# Editing a minibinder against GlvR

The target is the HTH-type transcriptional regulator GlvR from Thomasclavelia ramosa.

Target sequence: MLINQLDDEIIKNLSQSELYILHYVYDHPDEVIDMSIQELAKAVAFSSATILRFCKKLNFSGFAEFKFALKQQNKEIANLKKPISSMDSITSLYDDID

Starting binder sequence: PPYIEAKTIEEAIEEAVRNPGKPVLLSGQVDSNGNPVSFGVKRKKDKLVILIFRANRGIKVEEIEGDDEELKRRAEEILRRALQ

Predicted structure:
Amino acid sequence: MLINQLDDEIIKNLSQSELYILHYVYDHPDEVIDMSIQELAKAVAFSSATILRFCKKLNFSGFAEFKFALKQQNKEIANLKKPISSMDSITSLYDDID
Amino acid sequence: PPYIEAKTIEEAIEEAVRNPGKPVLLSGQVDSNGNPVSFGVKRKKDKLVILIFRANRGIKVEEIEGDDEELKRRAEEILRRALQ
């Protein structure tokens, strides 16, 4: 999963721009998977080069691989946002690792 | 800028509650074990969405709902607990 690739060095060195990009991706899960790198860059008010460096910092080869990982996370996030009967969904999002 | 930078938990919560729709980012935090933690907090109407970034755990997502005082109280519990 995209977010499970955060390690101590990535977290310690996250810039505010990088945190914002991650927040934007979480907040717009269905839109980002259909964006080009230029469209995302415009939406977050950064350059395409910044988006690419962000992807590489998270150990993806580029934006296409990042989007593929995001599609997998969107399935897990959709399960998290189900009605109240799904209150254990956060735990299930990370069950594969525990 | 499309986001607000915060330097403390109290600032992050106050800014998020006061500025619906605008994410507040709090980086550079360290828990009691020395592990790095970063936060994103954003208000949508009566909800507050909290992202907690931790190594080897991905992003933990908390969503809470309430009036201003309930959001502030519960958000403070969540963020401080993440640093314990």

All structures and effects described here are computational predictions, not measurements.

## A to T at position 55

The first candidate puts threonine in place of a loop alanine, whose contacts are unknown because the starting binder has no reliable placement on the target. It is expected to be a weaker binder. Its placement is also uncertain, so contacts offer no explanation, and the starting sequence remains the working design.

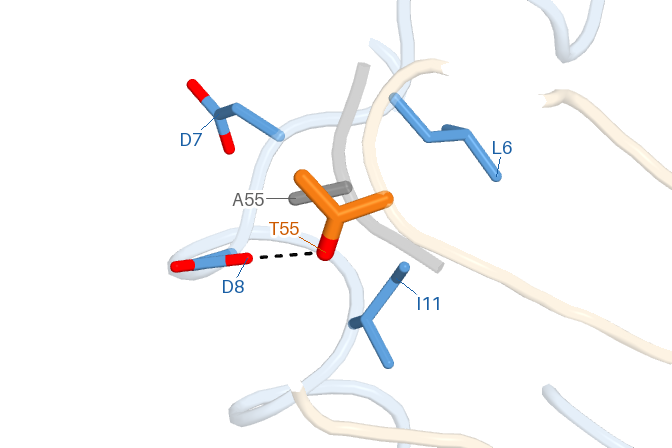
A to T at position 55 near target L6, D7, D8 and I11, with the old side chain gray, the new one orange and target residues blue. Dashes in these pictures mark polar contacts in a single prediction; the text goes by what most predictions agree on, which may be fewer bonds.

## F to Y at position 39, K to Q at 42, G to P at 58, E to H at 62

None of the four residues replaced here has a known partner. The candidate is expected to be a stronger binder and becomes the working design. It adopts a defined pose, with binder H62 against target Y94. Binder Y39 grazes target L19, Q42 grazes target H23 and D27, and P58 just reaches target I3. The histidine packing or a loop stiffened by proline may help, but their contributions cannot be separated.

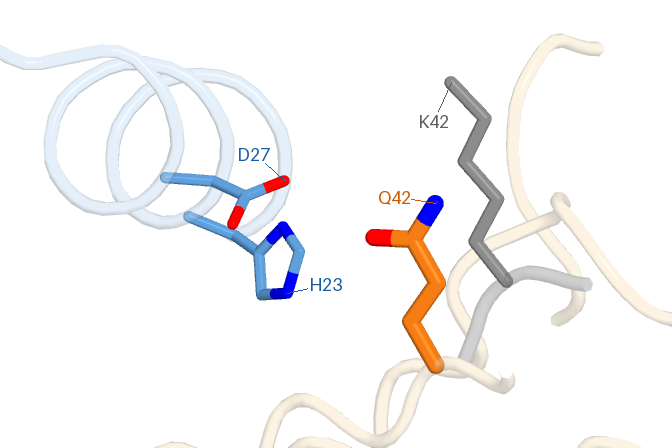
K to Q at position 42, beside target H23 and D27.

## L to Y at position 26, S to H at 27, I to Y at 59, H to W at 62

Before these edits, binder L26 brushes target L19, S27 hydrogen-bonds to target Q16, and I59 and H62 rest on target Y26 and Y94, respectively. A weaker binder is expected. Binder H27 keeps the hydrogen bond and Y59 pairs its backbone with that of target N4, but the pose moves and W62 leaves target Y94. The larger rings may not all fit the earlier arrangement.

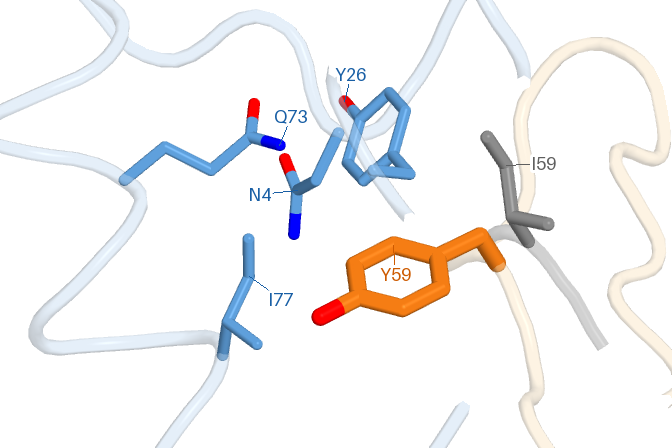
I to Y at position 59, with target N4, Y26, Q73 and I77.

## Y to V at position 39, A to L at 55

This candidate shrinks binder Y39, which skims target L19, and enlarges A55, which sits against target D7 and D8. It is expected to be a much weaker binder. No dependable pose remains. Leucine may be too bulky and oily beside two aspartates, although losing the tyrosine could also matter.

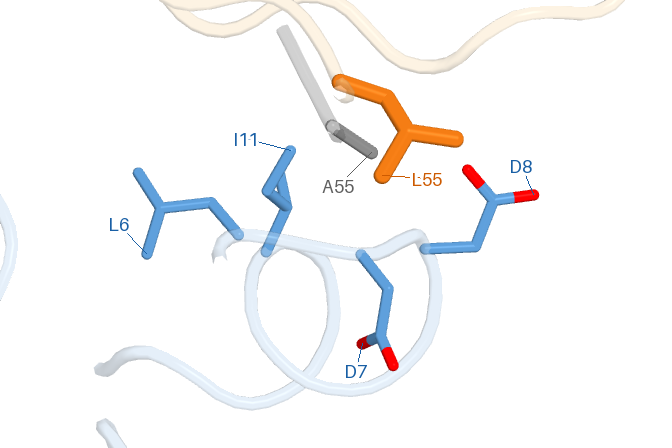
A to L at position 55, with target L6, D7, D8 and I11.

## P to Y at position 23, K to N at 47

Binder P23 lies against target Y20 and H23, whereas K47 has no consistent partner. Replacing both is expected to give a far weaker binder. Its placement becomes uncertain, possibly because tyrosine crowds the two target rings or asparagine unsettles its strand.

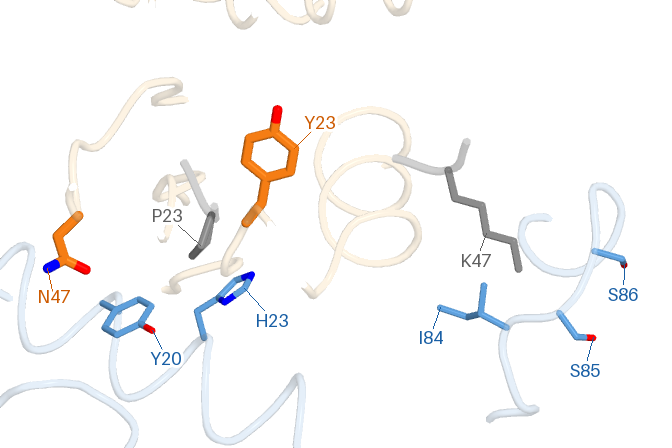
P to Y at position 23 and K to N at 47, laid onto the earlier pose, with target Y20, H23 and I84 to S86.

## S to W at position 27, K to L at 47, R to E at 54, E to M at 63

Binder S27 hydrogen-bonds to target Q16, R54 and E63 lightly touch target I11 and S89, respectively, and K47 makes no lasting contact. The candidate is expected to be a much weaker binder and cannot be placed reliably. Tryptophan removes a small hydrogen-bonding group and the other edits all alter charge, so several causes are plausible.

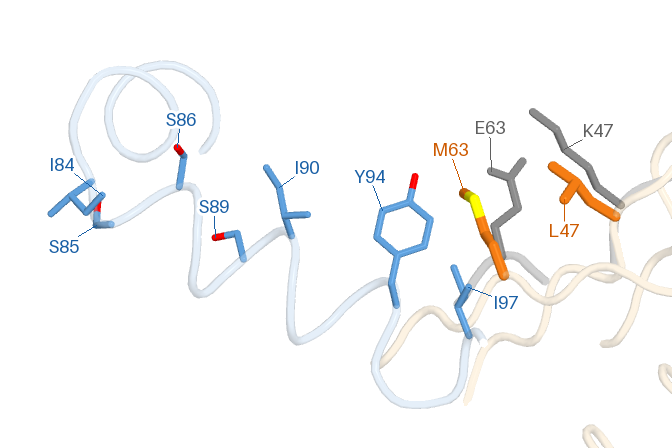
E to M at position 63 and K to L at 47, with target residues including I84, S89 and Y94.

## E to V at position 63

Valine alone replaces binder E63, a strand residue that only brushes target S89. The expectation is a weaker binder, and the defined pose is lost. So marginal a contact does not explain this, though both hydrophobic replacements accompany a lost pose, suggesting that the site prefers a polar or charged residue.

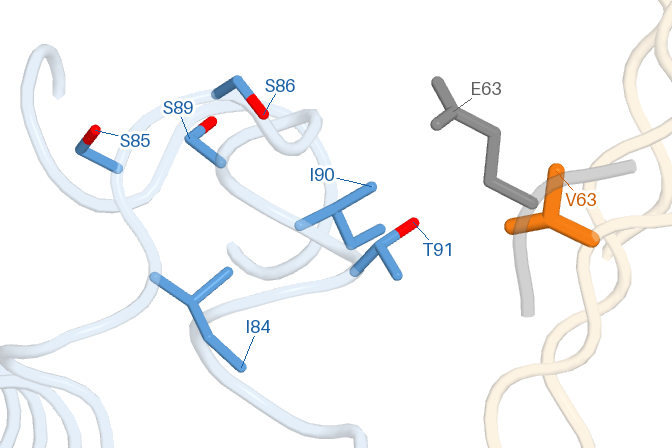
E to V at position 63, with target residues including S89, I90 and T91.

## Y to F at position 3, L to V at 25

Binder Y3 contacts target Q16, S17 and Y20, while L25 covers target Q16, L19, Y20 and H23. With both trimmed, the candidate is expected to be a weaker binder. Binder F3 adds target F46, but V25 and the unedited F53 both lose target H23. Thinner packing on this helix may outweigh the gain.

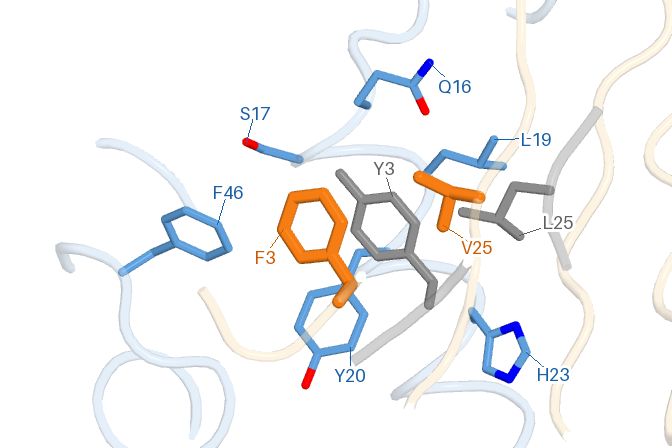
Y to F at position 3 and L to V at 25, with target Q16, S17, L19, Y20, H23 and F46.

## L to N at position 25, K to A at 44

These edits replace binder L25, on the target helix from Q16 to H23, and binder K44, which forms a salt bridge with target D27. A far weaker binder is expected, with no settled pose. Asparagine makes a hydrophobic contact polar and alanine cannot pair with an acid; either loss could be responsible.

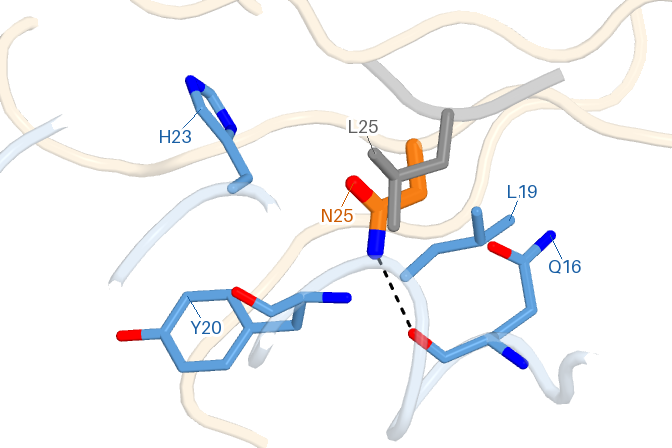
L to N at position 25, with target Q16, L19, Y20 and H23.

## P to S at position 36

Serine replaces binder P36, a strand residue resting on target D8, I11 and K12. This candidate is expected to be a much stronger binder and becomes the working design. In an adjusted pose, S36 hydrogen-bonds to target D8 through both backbone and side chain, and stays against target I11 and K12. Serine supplies a backbone NH and a hydroxyl, both absent from proline, which probably explains why it suits the aspartate.

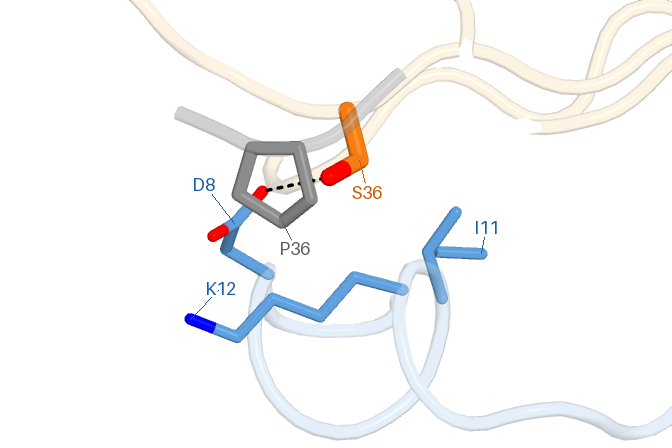
P to S at position 36, with target D8, I11 and K12.

## P to A at position 23, Q to E at 42

Binder P23 leans on target Y20 and H23, and Q42 just reaches target H23 and D27. Together the edits are expected to make a stronger binder, and both are carried forward. Alanine retains the proline's partners, while binder E42 hydrogen-bonds to target H23. That bond may outweigh repulsion from nearby target D27, though the alanine could also contribute.

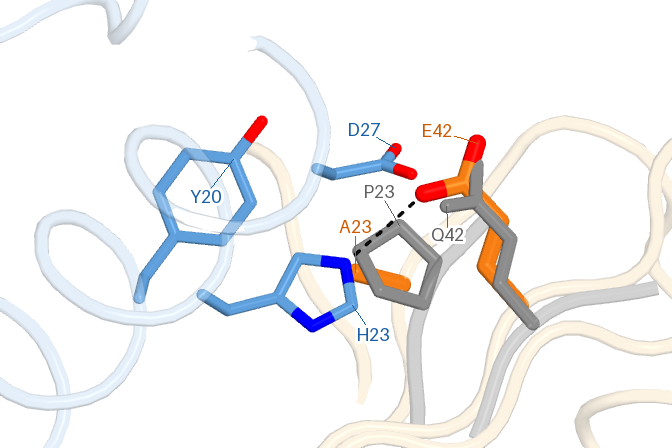
P to A at position 23 and Q to E at 42, with target Y20, H23 and D27.

## Y to F at position 3, E to F at 42, V to D at 49, K to F at 60

In the working design, Y3 meets target Q16 and Y20, E42 bonds to target H23, and V49 grazes target D27. Binder K60 hydrogen-bonds to the backbone of target D96 and lies along I97 and D98. The candidate is expected to be a much weaker binder. The pose moves, neither F42 nor F60 keeps its hydrogen bond, and binder D49 puts negative charge near target D27, which loses its salt bridge to binder K44. Together these polar disruptions probably explain the decline.

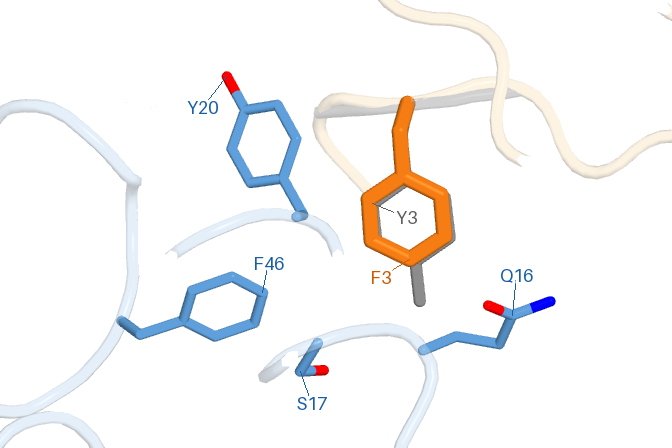
Y to F at position 3, with the old binder laid onto the new pose beside target Q16, S17, Y20 and F46.

## A to P at position 23, A to R at 55, R to I at 57, P to F at 58

Binder A23 contacts target Y20 and H23, and A55 contacts target D8 and I11. Binder R57 skims target N4 and Q5, and P58 rests on the latter. Here a far weaker binder is expected. Binder R55 trades target I11 for D7, while I57 and F58 meet target I3. Binder I59 loses its backbone bond to target N4, and E42 its bond to target H23, suggesting that the remodelled loops fit less well.

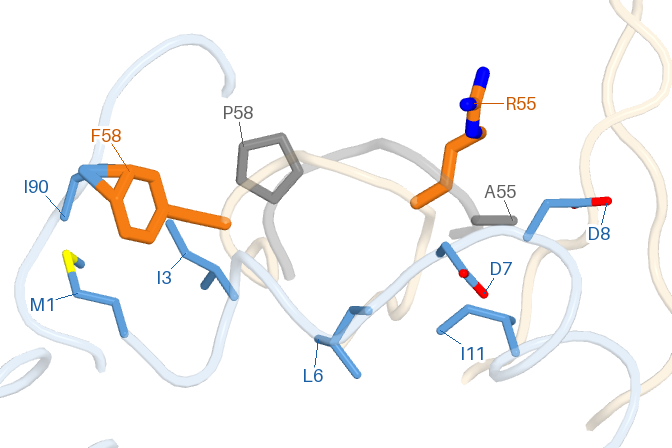
P to F at position 58 and A to R at 55, with target residues including M1, I3, D7 and D8.

## Y to H at position 3, N to D at 35, L to M at 51, R to N at 57

Binder Y3 sits on target Q16 and Y20, and L51 on target H23 and Y26. Binder N35 only brushes target D8, as R57 does target N4 and Q5. The candidate is expected to be about as strong a binder and is not adopted. Binder M51 additionally reaches target D27, but H3 loses target Q16 and D35 brings like charge near target D8. Small gains and losses may cancel.

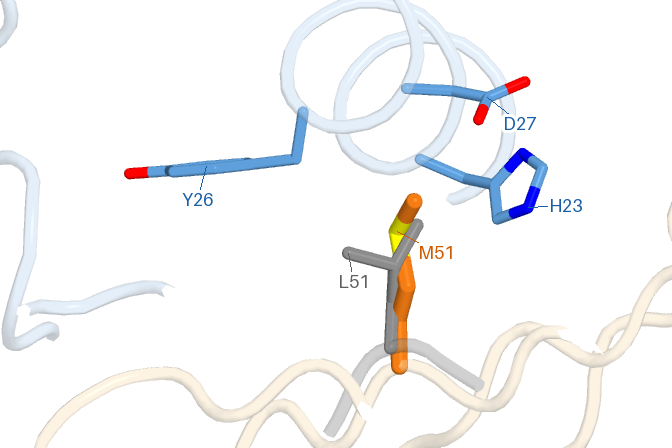
L to M at position 51, with target H23, Y26 and D27.

## P to Y at position 2, F to W at 53, R to N at 54, P to H at 58

Binder P2 touches target Y20 and F46, F53 covers target L19, L22 and H23, R54 grazes target L6, and P58 meets target Q5. The edited sequence is expected to be a much weaker binder. Binder W53 adds target I11, but the pose changes, with L51 leaving target Y26 and A55 leaving target I11. The larger ring may displace its neighbours, and removing two prolines may loosen the loops.

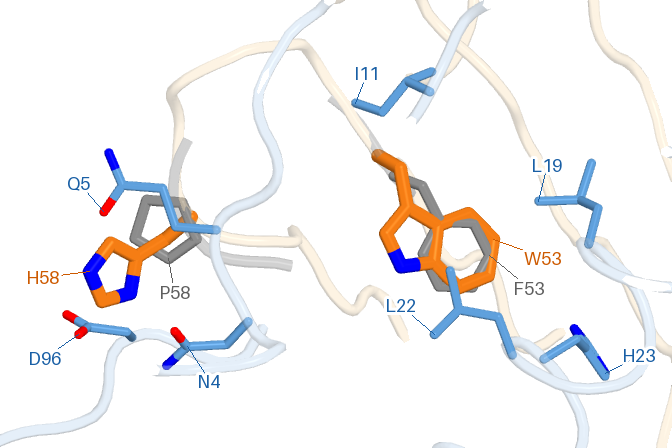
F to W at position 53 and P to H at 58, with target residues including Q5, I11, L19, L22 and H23.

## G to S at position 40

Serine adds a side chain at binder G40, which scarcely contacts target H23. The result is expected to be a weaker binder. Binder S40 presses against and hydrogen-bonds to that histidine, but binder F53 loses contact with it and A55 loses target I11. The new bond seems to cost more in surrounding packing than it provides.

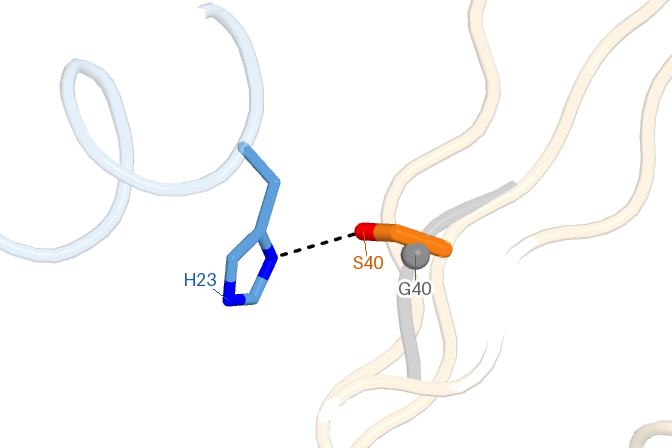
G to S at position 40, beside target H23.

## The final design and what the predictions favor

The best design carries P to A at position 23, P to S at 36, F to Y at 39, K to E at 42, G to P at 58 and E to H at 62. It has a confidently modelled interface and is expected to be a much stronger binder than the starting sequence.

Final sequence: PPYIEAKTIEEAIEEAVRNPGKAVLLSGQVDSNGNSVSYGVERKKDKLVILIFRANRPIKVHEIEGDDEELKRRAEEILRRALQ

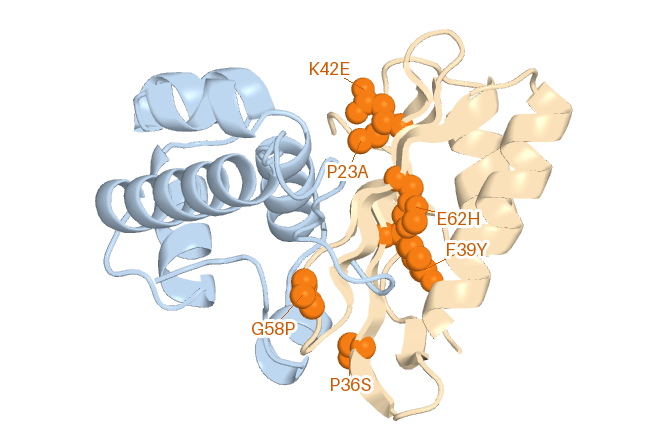
The final complex, with the target pale blue, the binder pale orange and side chains that differ from the start as orange spheres.

The predictions favor a closely fitted hydrophobic surface against the target helix from Q16 to D27, supplied by binder A23, L25, L51 and F53 and extended by P2 and Y3. Polar partners surround it: binder S27 for target Q16, E42 for target H23, and a positive K44 for target D27.

The clearest single preference is for serine at binder position 36, offering two hydrogen bonds to target D8. Nearby, the models favor a small residue at binder position 55 and a loop that lets N56 and I59 pair their backbones with target L6 and N4. Binder K60 holds the target's other end through the backbone of D96.

The predictions disfavor serine in place of glycine at binder position 40 and valine at 63. Less certainly, because the edits come in groups, they disfavor bulk at 23, 53 and 55, a shorter or polar residue at 25, an acid at 49, and aromatic replacements at 42 and 60. An added contact tends to be favored when the packing and hydrogen bonds around it survive.